# Designing an antibody against a Pseudonocardia PqqD family protein

The target was a PqqD family protein from Pseudonocardia, and the sequence used may represent one domain of it. Its binding site spanned a set of strands, an acidic loop and neighbouring helices bearing nonpolar side chains.

Target sequence: MLSVQPKIVEGLDLNELDDGMVVFSESTDTVHHLNHTAAVVLQFCDGTHDADAIAGFVAAAFGLADPPVGATKDCLEALNRQGLVS

The binder was an antibody Fv, made of heavy and light variable domains.

Starting sequences: VH: QVHLVQSGSELKKPGASVKVSCKASGYSFTDSSIKWVRQAPGQGLEWMGWIYTKIEKAAYAQGFTGRFVFSLDTSVDTAFLEISSLKTEDTGIYYCATDPRRRRRRRRRSGNFFDVWGRGTLVTVSS VL: QSVLTQPPSASGTPGQSVNISCSGSSSNMVLIEIYWYQQLPGTAPKLLIYRNDKRPSGVPDRFSGSKSDTSASLAISGLRSEDEADYYCATEGLIEDPVLFGGGTKLTVL

Modelled complex:
Amino acid sequence: MLSVQPKIVEGLDLNELDDGMVVFSESTDTVHHLNHTAAVVLQFCDGTHDADAIAGFVAAAFGLADPPVGATKDCLEALNRQGLVS
Amino acid sequence: QVHLVQSGSELKKPGASVKVSCKASGYSFTDSSIKWVRQAPGQGLEWMGWIYTKIEKAAYAQGFTGRFVFSLDTSVDTAFLEISSLKTEDTGIYYCATDPRRRRRRRRRSGNFFDVWGRGTLVTVSS
Amino acid sequence: QSVLTQPPSASGTPGQSVNISCSGSSSNMVLIEIYWYQQLPGTAPKLLIYRNDKRPSGVPDRFSGSKSDTSASLAISGLRSEDEADYYCATEGLIEDPVLFGGGTKLTVL
């Protein structure tokens, strides 16, 4: 279930690459590749920001005029579906 | 220099198996991923999935979860694609590609990060 | 099937410029990271542009990428006969998204 303030799931092994991040989950024995955008969203999932706040941080990181609220929520739902945030 | 050297062309009959190799050199093999891409004759490029070389864990694109297996031999820095129960629709060129692992810091100097491709392996499946 | 739409062909004469468009049907185009690949006849694809507008080392600056909220474009200036190739836009999905490549554009240099 996706929290109102998403947080990275415990026990993930995060490995940064040029074009994103590889995440290994020991609990599910699965590996995931996140593109650069999804990696940025994930790093703001510290349990203290709601989706609107995260969209604001994404806008600042990418130099966007408007917070991409819809796209950020879609990204958070995808991360939650894969067991990477809760 | 980062290189991916793929095995030679294969001619197979339906129902057979094939194992394509992709040998890496010029970088730390276990700090990367190997991506596999298919190109059917006259068609575009299609992701098949990838394998993380640090722990030999693979993820497959939808449609490639049954007969397609990615594997590694880290003693010779080589990735493999095995296709079982070959069908004529499997005919195509199979590419491996990699994004060599960078240092932990996100350095923003222009210019040195390549997506590197092998030359491709033609697999022909014909009755 | 690709969900990134490219014109199936483009053409130009040596010394001129050409743009190749790439559009998605998704409202997510804002956060999509666009890559461009060149595939010369009989060869493997080669990365020309990553993360919308960045060139790898060794790619001449006459190749440039741009992206808006709704589309991406590859511009090739100073066309040369060796630029005759297939060009693919691609996105890396957020998390292993199964749709990665456009359908390709065959560029002819006359």
């Amino acid at each position: 279930m996706l929290s109102v303030q998403p947080k990275i799931v415990e026990g993930l092994d995060l490995n940064e690459l040029d074009d994103g991040m590889v995440v290994f989950s020991e609990s599910t024995d699965t590996v995931h590749h996140l593109n650069h955008t999804a990696a940025v969203v994930l790093q703001f999932c510290d349990g203290t920001h709601d989706a609107d706040a995260i969209a604001g941080f994404v806008a600042a990181a990418f130099g966007l005029a408007d917070p991409p609220v819809g796209a950020t929520k879609d990204c958070l739902e995808a991360l939650n579906r894969q067991g990477l945030v809760s | 220099q980062v290189h991916l050297v793929q095995s030679g062309s294969e001619l197979k009959k339906p129902g057979a198996s094939v194992k394509v190799s992709c040998k890496a050199s010029g970088y730390s093999f276990t700090d990367s991923s190997i991506k596999w891409v298919r190109q059917a004759p006259g068609q575009g490029l299609e992701w098949m999935g990838w394998i993380y070389t640090k722990i030999e864990k693979a993820a497959y694109a939808q449609g490639f979860t049954g007969r397609f297996v990615f594997s590694l031999d880290t003693s010779v820095d080589t990735a493999f694609l095995e296709i079982s129960s070959l069908k004529t629709e499997d005919t195509g060129i199979y590419y491996c590609a990699t994004d060599p692992r960078r240092r932990r810091r996100r350095r923003r100097r222009s210019g040195n990060f390549f997506d590197v491709w092998g030359r491709g392996t033609l697999v022909t499946v014909s009755s | 099937q690709s969900v990134l739409t490219q014109p199936p062909s483009a053409s130009g004469t040596p010394g001129q410029s050409v743009n190749i468009s790439c559009s998605g049907s998704s409202s997510n185009m804002v956060l999509i990271e666009i890559y461009w690949y060149q595939q010369l006849p009989g060869t493997a694809p080669k990365l020309l542009i990553y993360r919308n507008d960045k060139r790898p080392s060794g790619v001449p600056d006459r190749f440039s990428g741009s992206k808006s909220d709704t589309s991406a474009s590859l511009a090739i200036s100073g066309l040369r006969s060796e630029d005759e190739a297939d060009y693919y836009c691609a996105t890396e999905g957020l998390i292993e998204d199964p749709v990665l490549f456009g359908g390709g554009t065959k560029l002819t240099v006359l």

All structures and binding outcomes came from computational prediction, and none was measured. At each step, a script made one or two replacements in the current lead, the best design up to that point. Numbering is sequential along each chain. Antibody residues are labelled heavy or light, and residues without either label belong to the target.

## The light-chain loops and the heavy-chain flank

The first step, light G93S, was predicted to be harmless. This CDR-L3 glycine had only grazed target N35, whereas serine made a backbone hydrogen bond with it. However, light E33 lost its bonds to the backbone of H36 and T37, which may have offset the gain. The starting design remained the current lead.

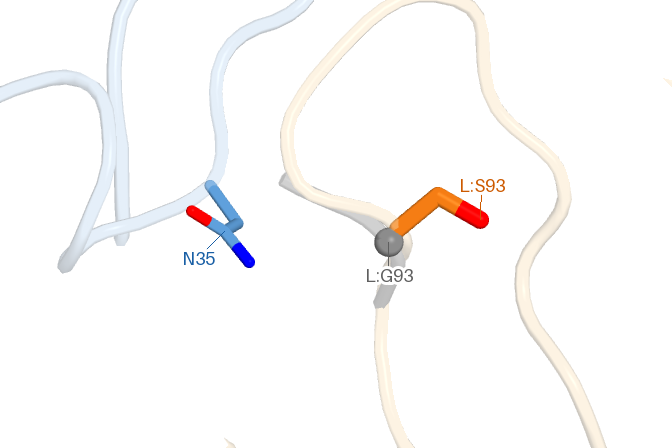
Light G93S beside target N35, with the old side chain gray, the new one orange and target residues blue. Throughout, dashed lines are the polar contacts of just the one model drawn; the text counts only contacts that most of the models share.

With light I95F, computed binding stayed level. The CDR-L3 isoleucine rested against target L34, A78 and L79, and phenylalanine kept all three while reaching Q82. This nonpolar patch apparently had room for a ring without needing one, and the replacement was not kept.

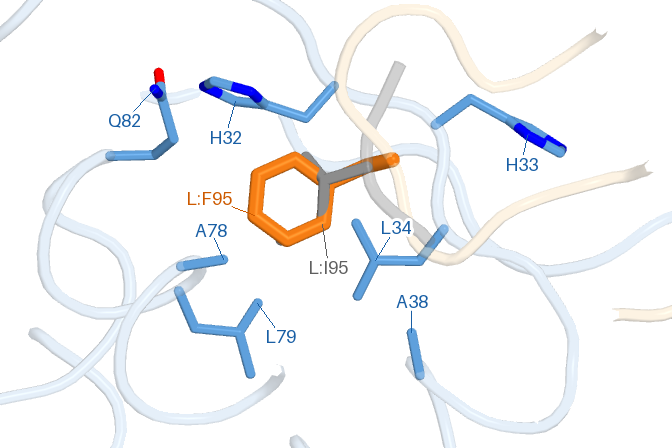
Light I95F among target L34, A78, L79 and Q82.

Heavy K57N + light I95L was predicted to bind worse and was dropped. Heavy K57, in CDR-H2, had lain against F24 and V31 and formed a salt bridge with D29. Asparagine lacks that charge, and leucine branches differently from the isoleucine facing L34. Either could have mattered, but the predicted pose was too uncertain to show new contacts.

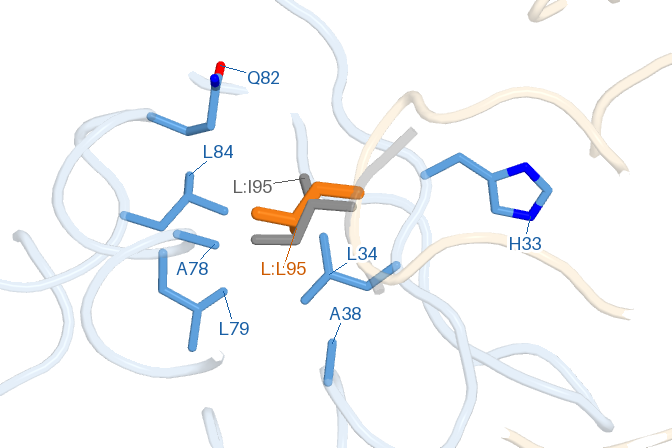
Light I95L near target L34, A38, A78 and L79.

Light V30T left the modelled interaction about as strong as before. The CDR-L1 valine had brushed L64 and P68, and threonine brushed only P68. So little contact probably made the added hydroxyl unimportant, and valine stayed.

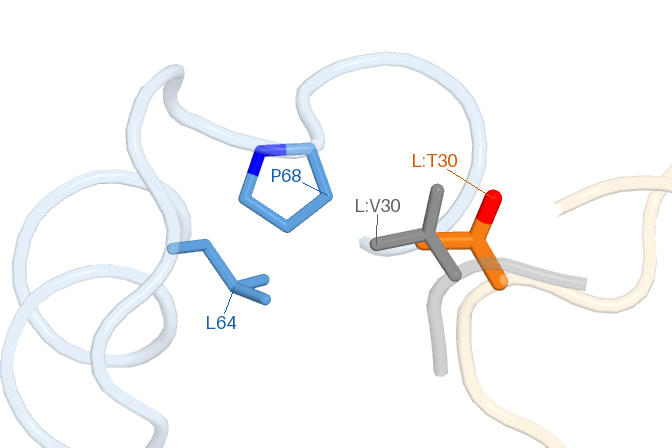
Light V30T beside target L64 and P68.

Light G93H + light E96W was roughly equal to the current lead by the score and was not adopted. Histidine, like glycine, hardly met N35. Further along CDR-L3, tryptophan exchanged the glutamate's contact with H32 for one with Q82, so the extra bulk seemed merely to move a contact.

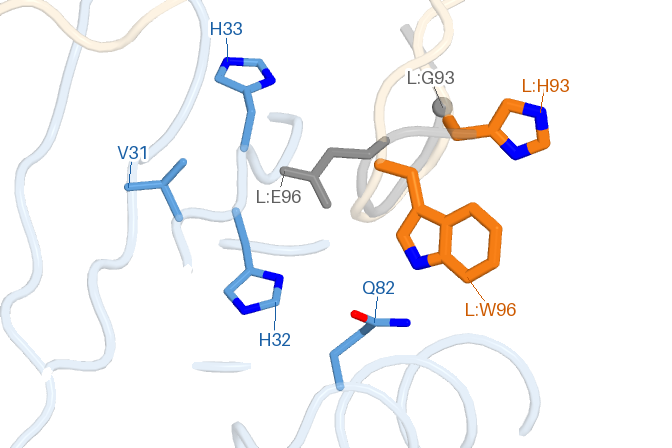
Light G93H + light E96W with target V31, H32, H33 and Q82.

Light L31G + light L94D was predicted to be very harmful. Light L31, in CDR-L1, had covered T37, P68 and A71, while light L94, in CDR-L3, covered T37, A38 and C75. The variant could not be placed reliably. Removing one nonpolar side chain and charging the other plausibly spoiled this patch, although their effects could not be separated. Both leucines were retained.

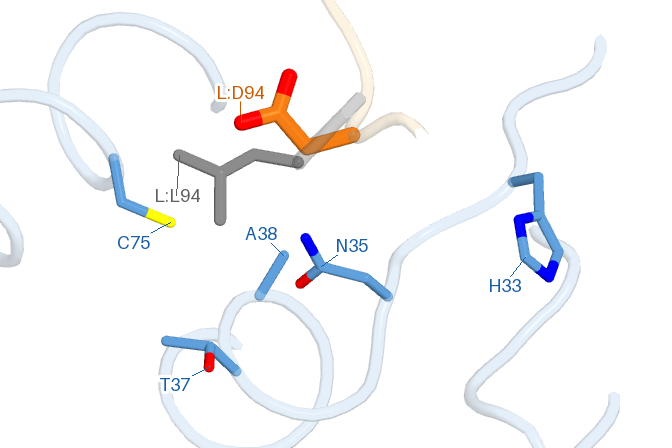
Light L94D near target N35, T37, A38 and C75.

After light N28K, computed binding hardly moved. The CDR-L1 asparagine had scarcely reached D74, and lysine formed a salt bridge with it. Salt bridges at an interface's edge often yield little because water competes for both charges, which may have applied here. Lysine was not carried forward.

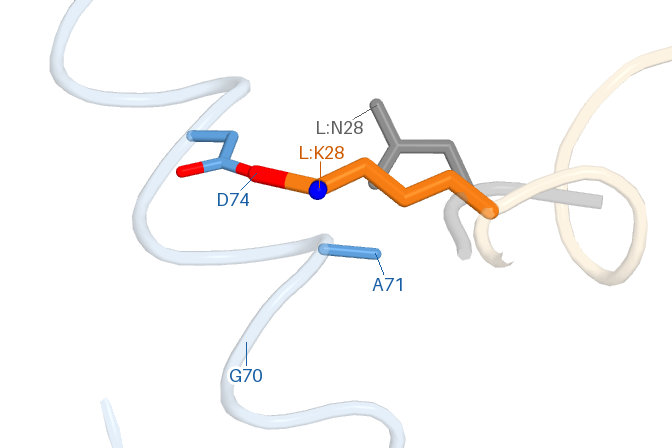
Light N28K beside target G70, A71 and D74.

Light L31Y was predicted to bind about as well as the current lead. Tyrosine kept the leucine's packing partners, added V58, T72 and C75, and hydrogen-bonded to T72, while its backbone hydrogen bond moved from T37 to N35. The contacts did not explain why this wider footprint brought no advantage, and leucine stayed.

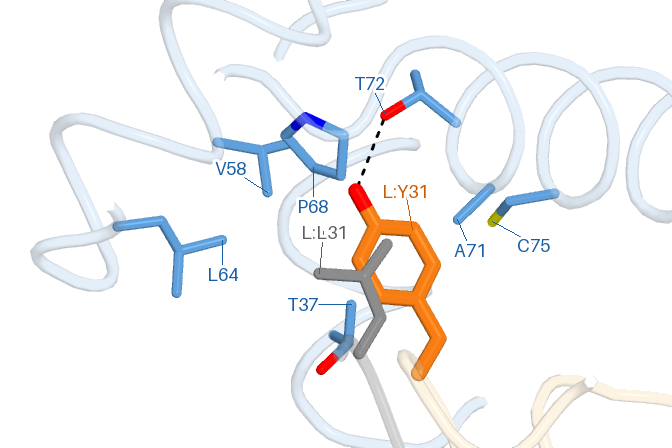
Light L31Y among target T37, V58, P68, A71, T72 and C75.

## The acidic loop, the strands and their neighbours

Heavy D99K made the modelled interaction stronger. The CDR-H3 aspartate had held a negative charge close to target D19, whereas lysine lay against that residue. Heavy R101 and heavy R102 also gained hydrogen bonds with E16 and D18 respectively, although heavy K54 lost its salt bridge to D13. Relief of charge repulsion was the likeliest explanation, and this design became the current lead.

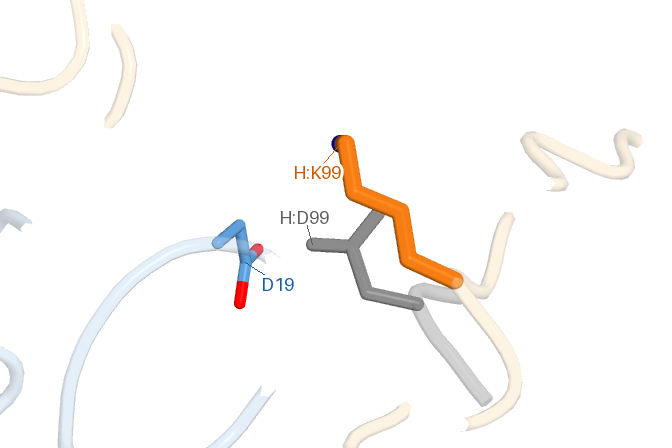
Heavy D99K beside target D19.

With heavy I55V + heavy K57D, computed binding went down. In CDR-H2, the shorter valine lost the isoleucine's contact with F24. Aspartate bonded to the backbone of V31 but gave up the lysine's F24 contact and D29 salt bridge, and heavy W50 came away from V22 and H32. The pair was discarded. Both variants lacking heavy K57 had fared worse, suggesting a role for the lysine, though neither isolated it.

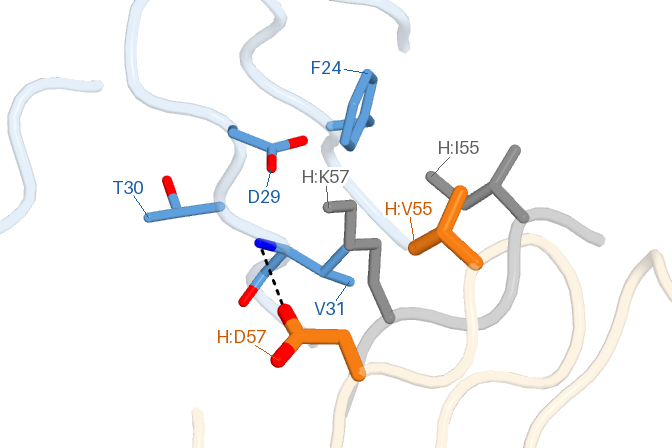
Heavy I55V + heavy K57D with target F24, D29, T30 and V31.

Light N28T + light L94Y was predicted to be harmless and was not kept. Threonine settled against A71, which asparagine had only skimmed in the current lead. Tyrosine traded A38 for T37 and D74 while preserving the leucine's C75 contact and backbone-to-backbone bond with N35. A large uncharged side chain therefore seemed sufficient there.

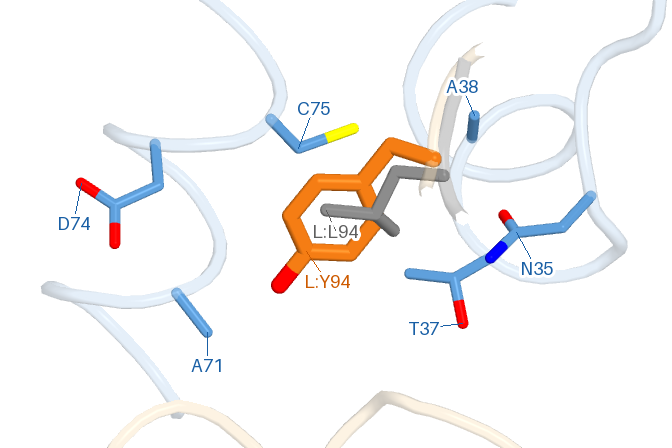
Light L94Y among target N35, T37, A38, D74 and C75.

Heavy N112D + light E96D was predicted to bind far better and became the current lead. Heavy position 112, in CDR-H3, went from no stable contact to a glancing one with D18. Light D96 kept the glutamate's hydrogen bond and packing with H32, left Q82, and added bonds to the backbone of H33, including one from its own backbone.

The shorter acid may have let CDR-L3 pair more closely with this strand. Elsewhere, heavy R101 gained contact with L17, heavy F113 with D19 and light L31 with F62. Neither replacement was tested alone, so the credit belonged to the pair.

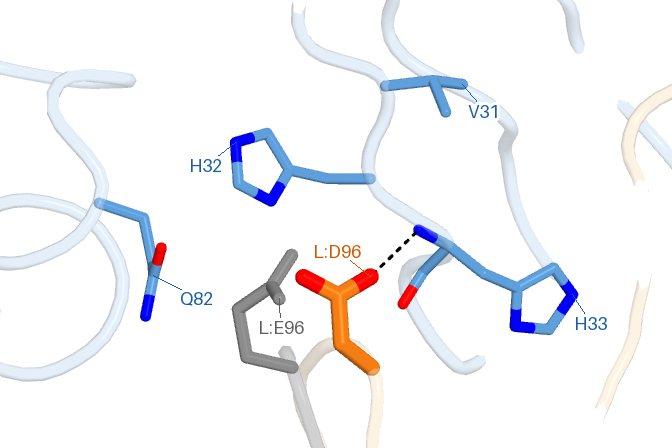
Light E96D beside target V31, H32, H33 and Q82.

Light R51N + light I95Y made the modelled interaction much weaker and was rejected. The CDR-L2 arginine had bonded to the backbone of D18 and leaned on H36, while asparagine only grazed H36. Tyrosine kept A78 but lost the isoleucine's contacts with H32, L79 and Q82. Since phenylalanine had been tolerated earlier, the hydroxyl or the missing arginine seemed a likelier cause than the ring.

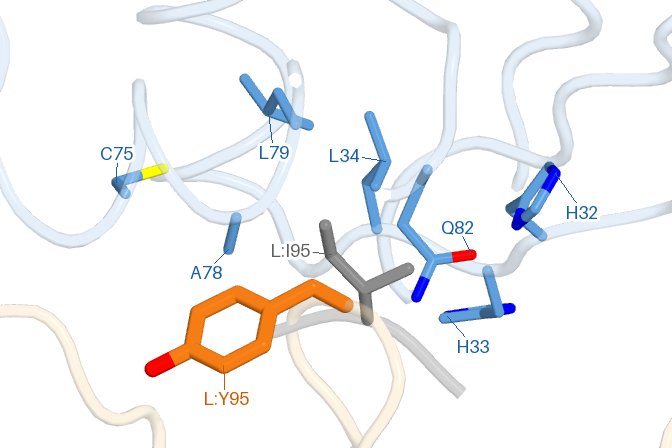
Light I95Y among target H32, L34, A78, L79 and Q82.

Heavy R101E + light E92Q was superior by the score and became the current lead. Heavy position 101, in CDR-H3, touched L17 with either charge. In CDR-L3, glutamine preserved the glutamate's backbone hydrogen bond to N35 while removing a negative charge near D19, and heavy W50 regained V22. Reduced repulsion again offered a plausible reason, though a contribution from heavy R101E could not be excluded.

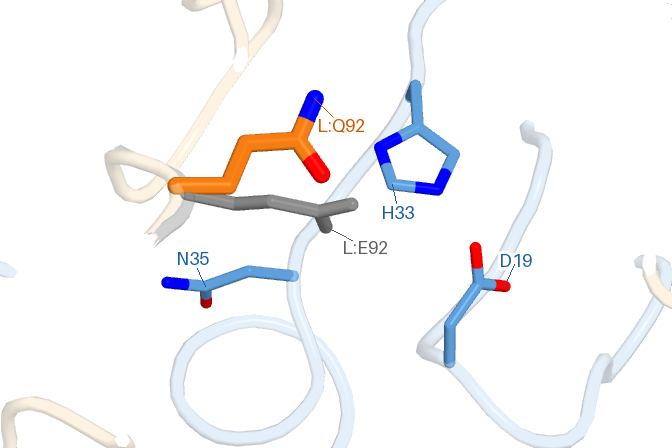
Light E92Q with target D19, H33 and N35.

## CDR-L3, CDR-H3 and the helical face

Light G93P + light D96N sent computed binding sharply down and was dropped. Proline kept the backbone hydrogen bond to N35 that glycine now made. Asparagine kept the backbone pairing with H33 and bonded to Q82, but lost the aspartate's additional bond to the H33 backbone. Light L31 and light E33 both lost F62. The missing bond or proline's rigidity may have shifted the light-chain loops.

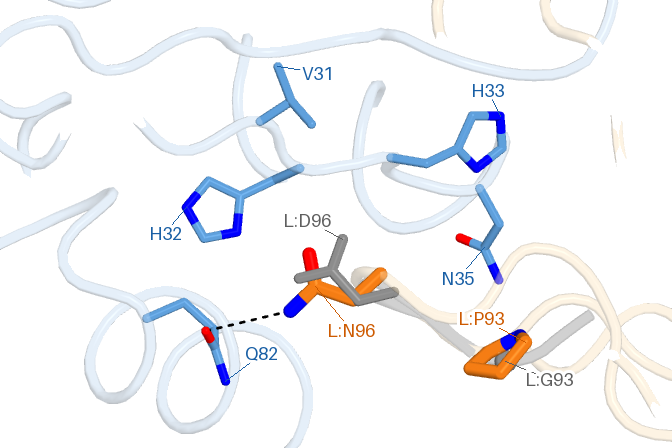
Light G93P + light D96N with target H32, H33, N35 and Q82.

Heavy R108Y + light G93T was predicted to bind far worse and was also set aside. The CDR-H3 arginine had no lasting contact, and tyrosine only skimmed D18. Threonine preserved the N35 bond, yet CDR-L1 lost contacts with V58 and F62. Serine and histidine had been tolerated at light position 93 in the starting design, so perhaps threonine and proline constrained the backbone more, or the current lead had less room. Neither was tested alone.

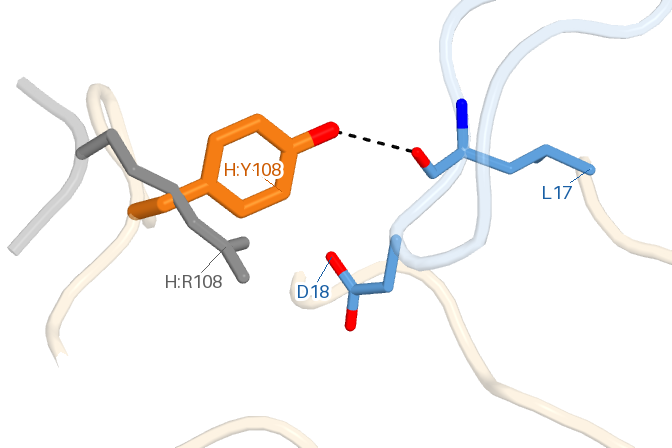
Heavy R108Y near target L17 and D18.

Heavy R104G + heavy F114R left computed binding essentially unchanged. Neither CDR-H3 position had engaged the target steadily, and afterwards the new arginine just reached D18 while heavy R102 lost its packing there. Both positions appeared peripheral, and the current lead stood.

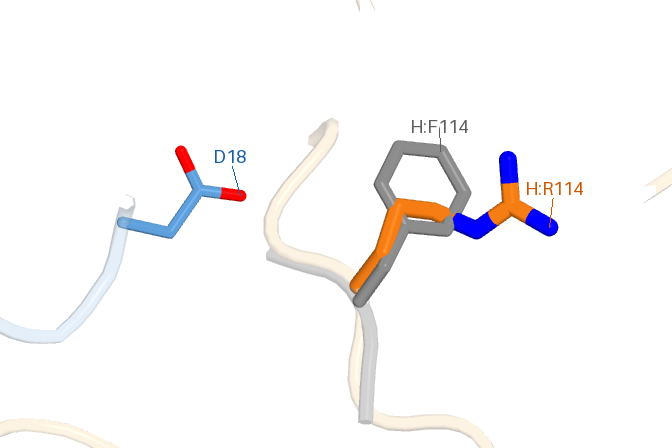
Heavy F114R near target D18.

Heavy F114N + light L31W was predicted to be harmful and was not kept. Asparagine made only a faint contact with D18. Tryptophan added V41 and T72 but lost the leucine's F62 contact and backbone hydrogen bond to T37. Unlike tyrosine earlier, it made no substitute backbone bond. Its larger ring may have fitted poorly, although losing heavy F114 could also have disturbed CDR-H3.

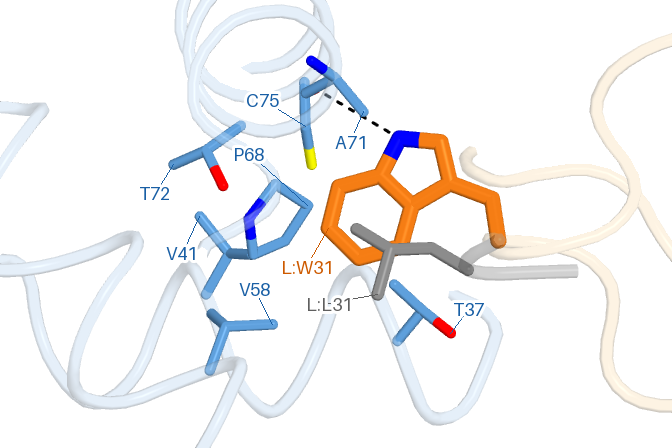
Light L31W among target T37, V41, V58, P68, A71 and T72.

## The whole interface

The best design carried heavy D99K + heavy R101E + heavy N112D + light E92Q + light E96D. It was predicted to bind far better than the starting design, and its interface was modelled with confidence.

Final sequences: VH: QVHLVQSGSELKKPGASVKVSCKASGYSFTDSSIKWVRQAPGQGLEWMGWIYTKIEKAAYAQGFTGRFVFSLDTSVDTAFLEISSLKTEDTGIYYCATKPERRRRRRRRSGDFFDVWGRGTLVTVSS VL: QSVLTQPPSASGTPGQSVNISCSGSSSNMVLIEIYWYQQLPGTAPKLLIYRNDKRPSGVPDRFSGSKSDTSASLAISGLRSEDEADYYCATQGLIDDPVLFGGGTKLTVL

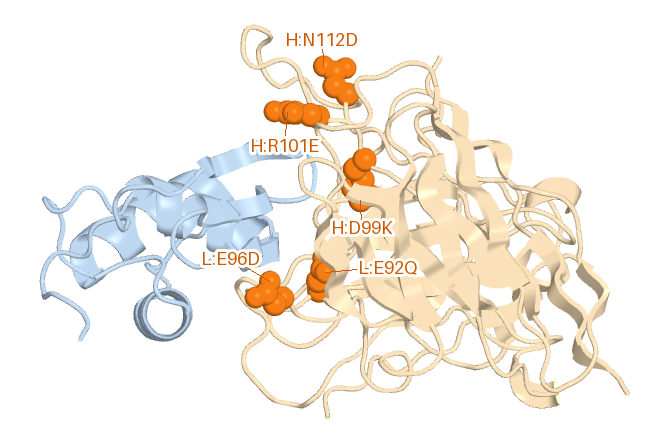
The final complex, with the target pale blue, the binder pale orange and side chains that differ from the start shown as orange spheres.

Around target D19, the predictions favored positive or neutral side chains. Heavy K35 supplied a salt bridge, heavy K99 and heavy F113 supplied packing, and light Q92 stood in for a nearby acid. Heavy R102 and light R51 engaged the adjacent D18. This charge preference was local, since the accepted pairs also introduced acids at heavy positions 101 and 112.

Along the strands, the favored design placed aromatic heavy W50 and heavy Y52 over V22 and V31, heavy I55 on F24, and heavy K54 and heavy K57 opposite D13 and D29. A short aspartate at light position 96 bonded to H32 and H33, while light positions 92 to 94 held N35 through backbone hydrogen bonds. On the helices, the predictions favored nonpolar light L31, light L94 and light I95, where some aromatic replacements were tolerated but none offered a gain.

The clearest thing to avoid was a negative charge close to D19. Paired replacements also argued, less directly, against removing heavy K57 or light R51, stripping or charging the two light-chain leucines, and placing proline or threonine at light 93, asparagine at light 96, tyrosine at light 95 or tryptophan at light 31. Overall, the predictions favored matched local charge and close backbone pairing over added bulk.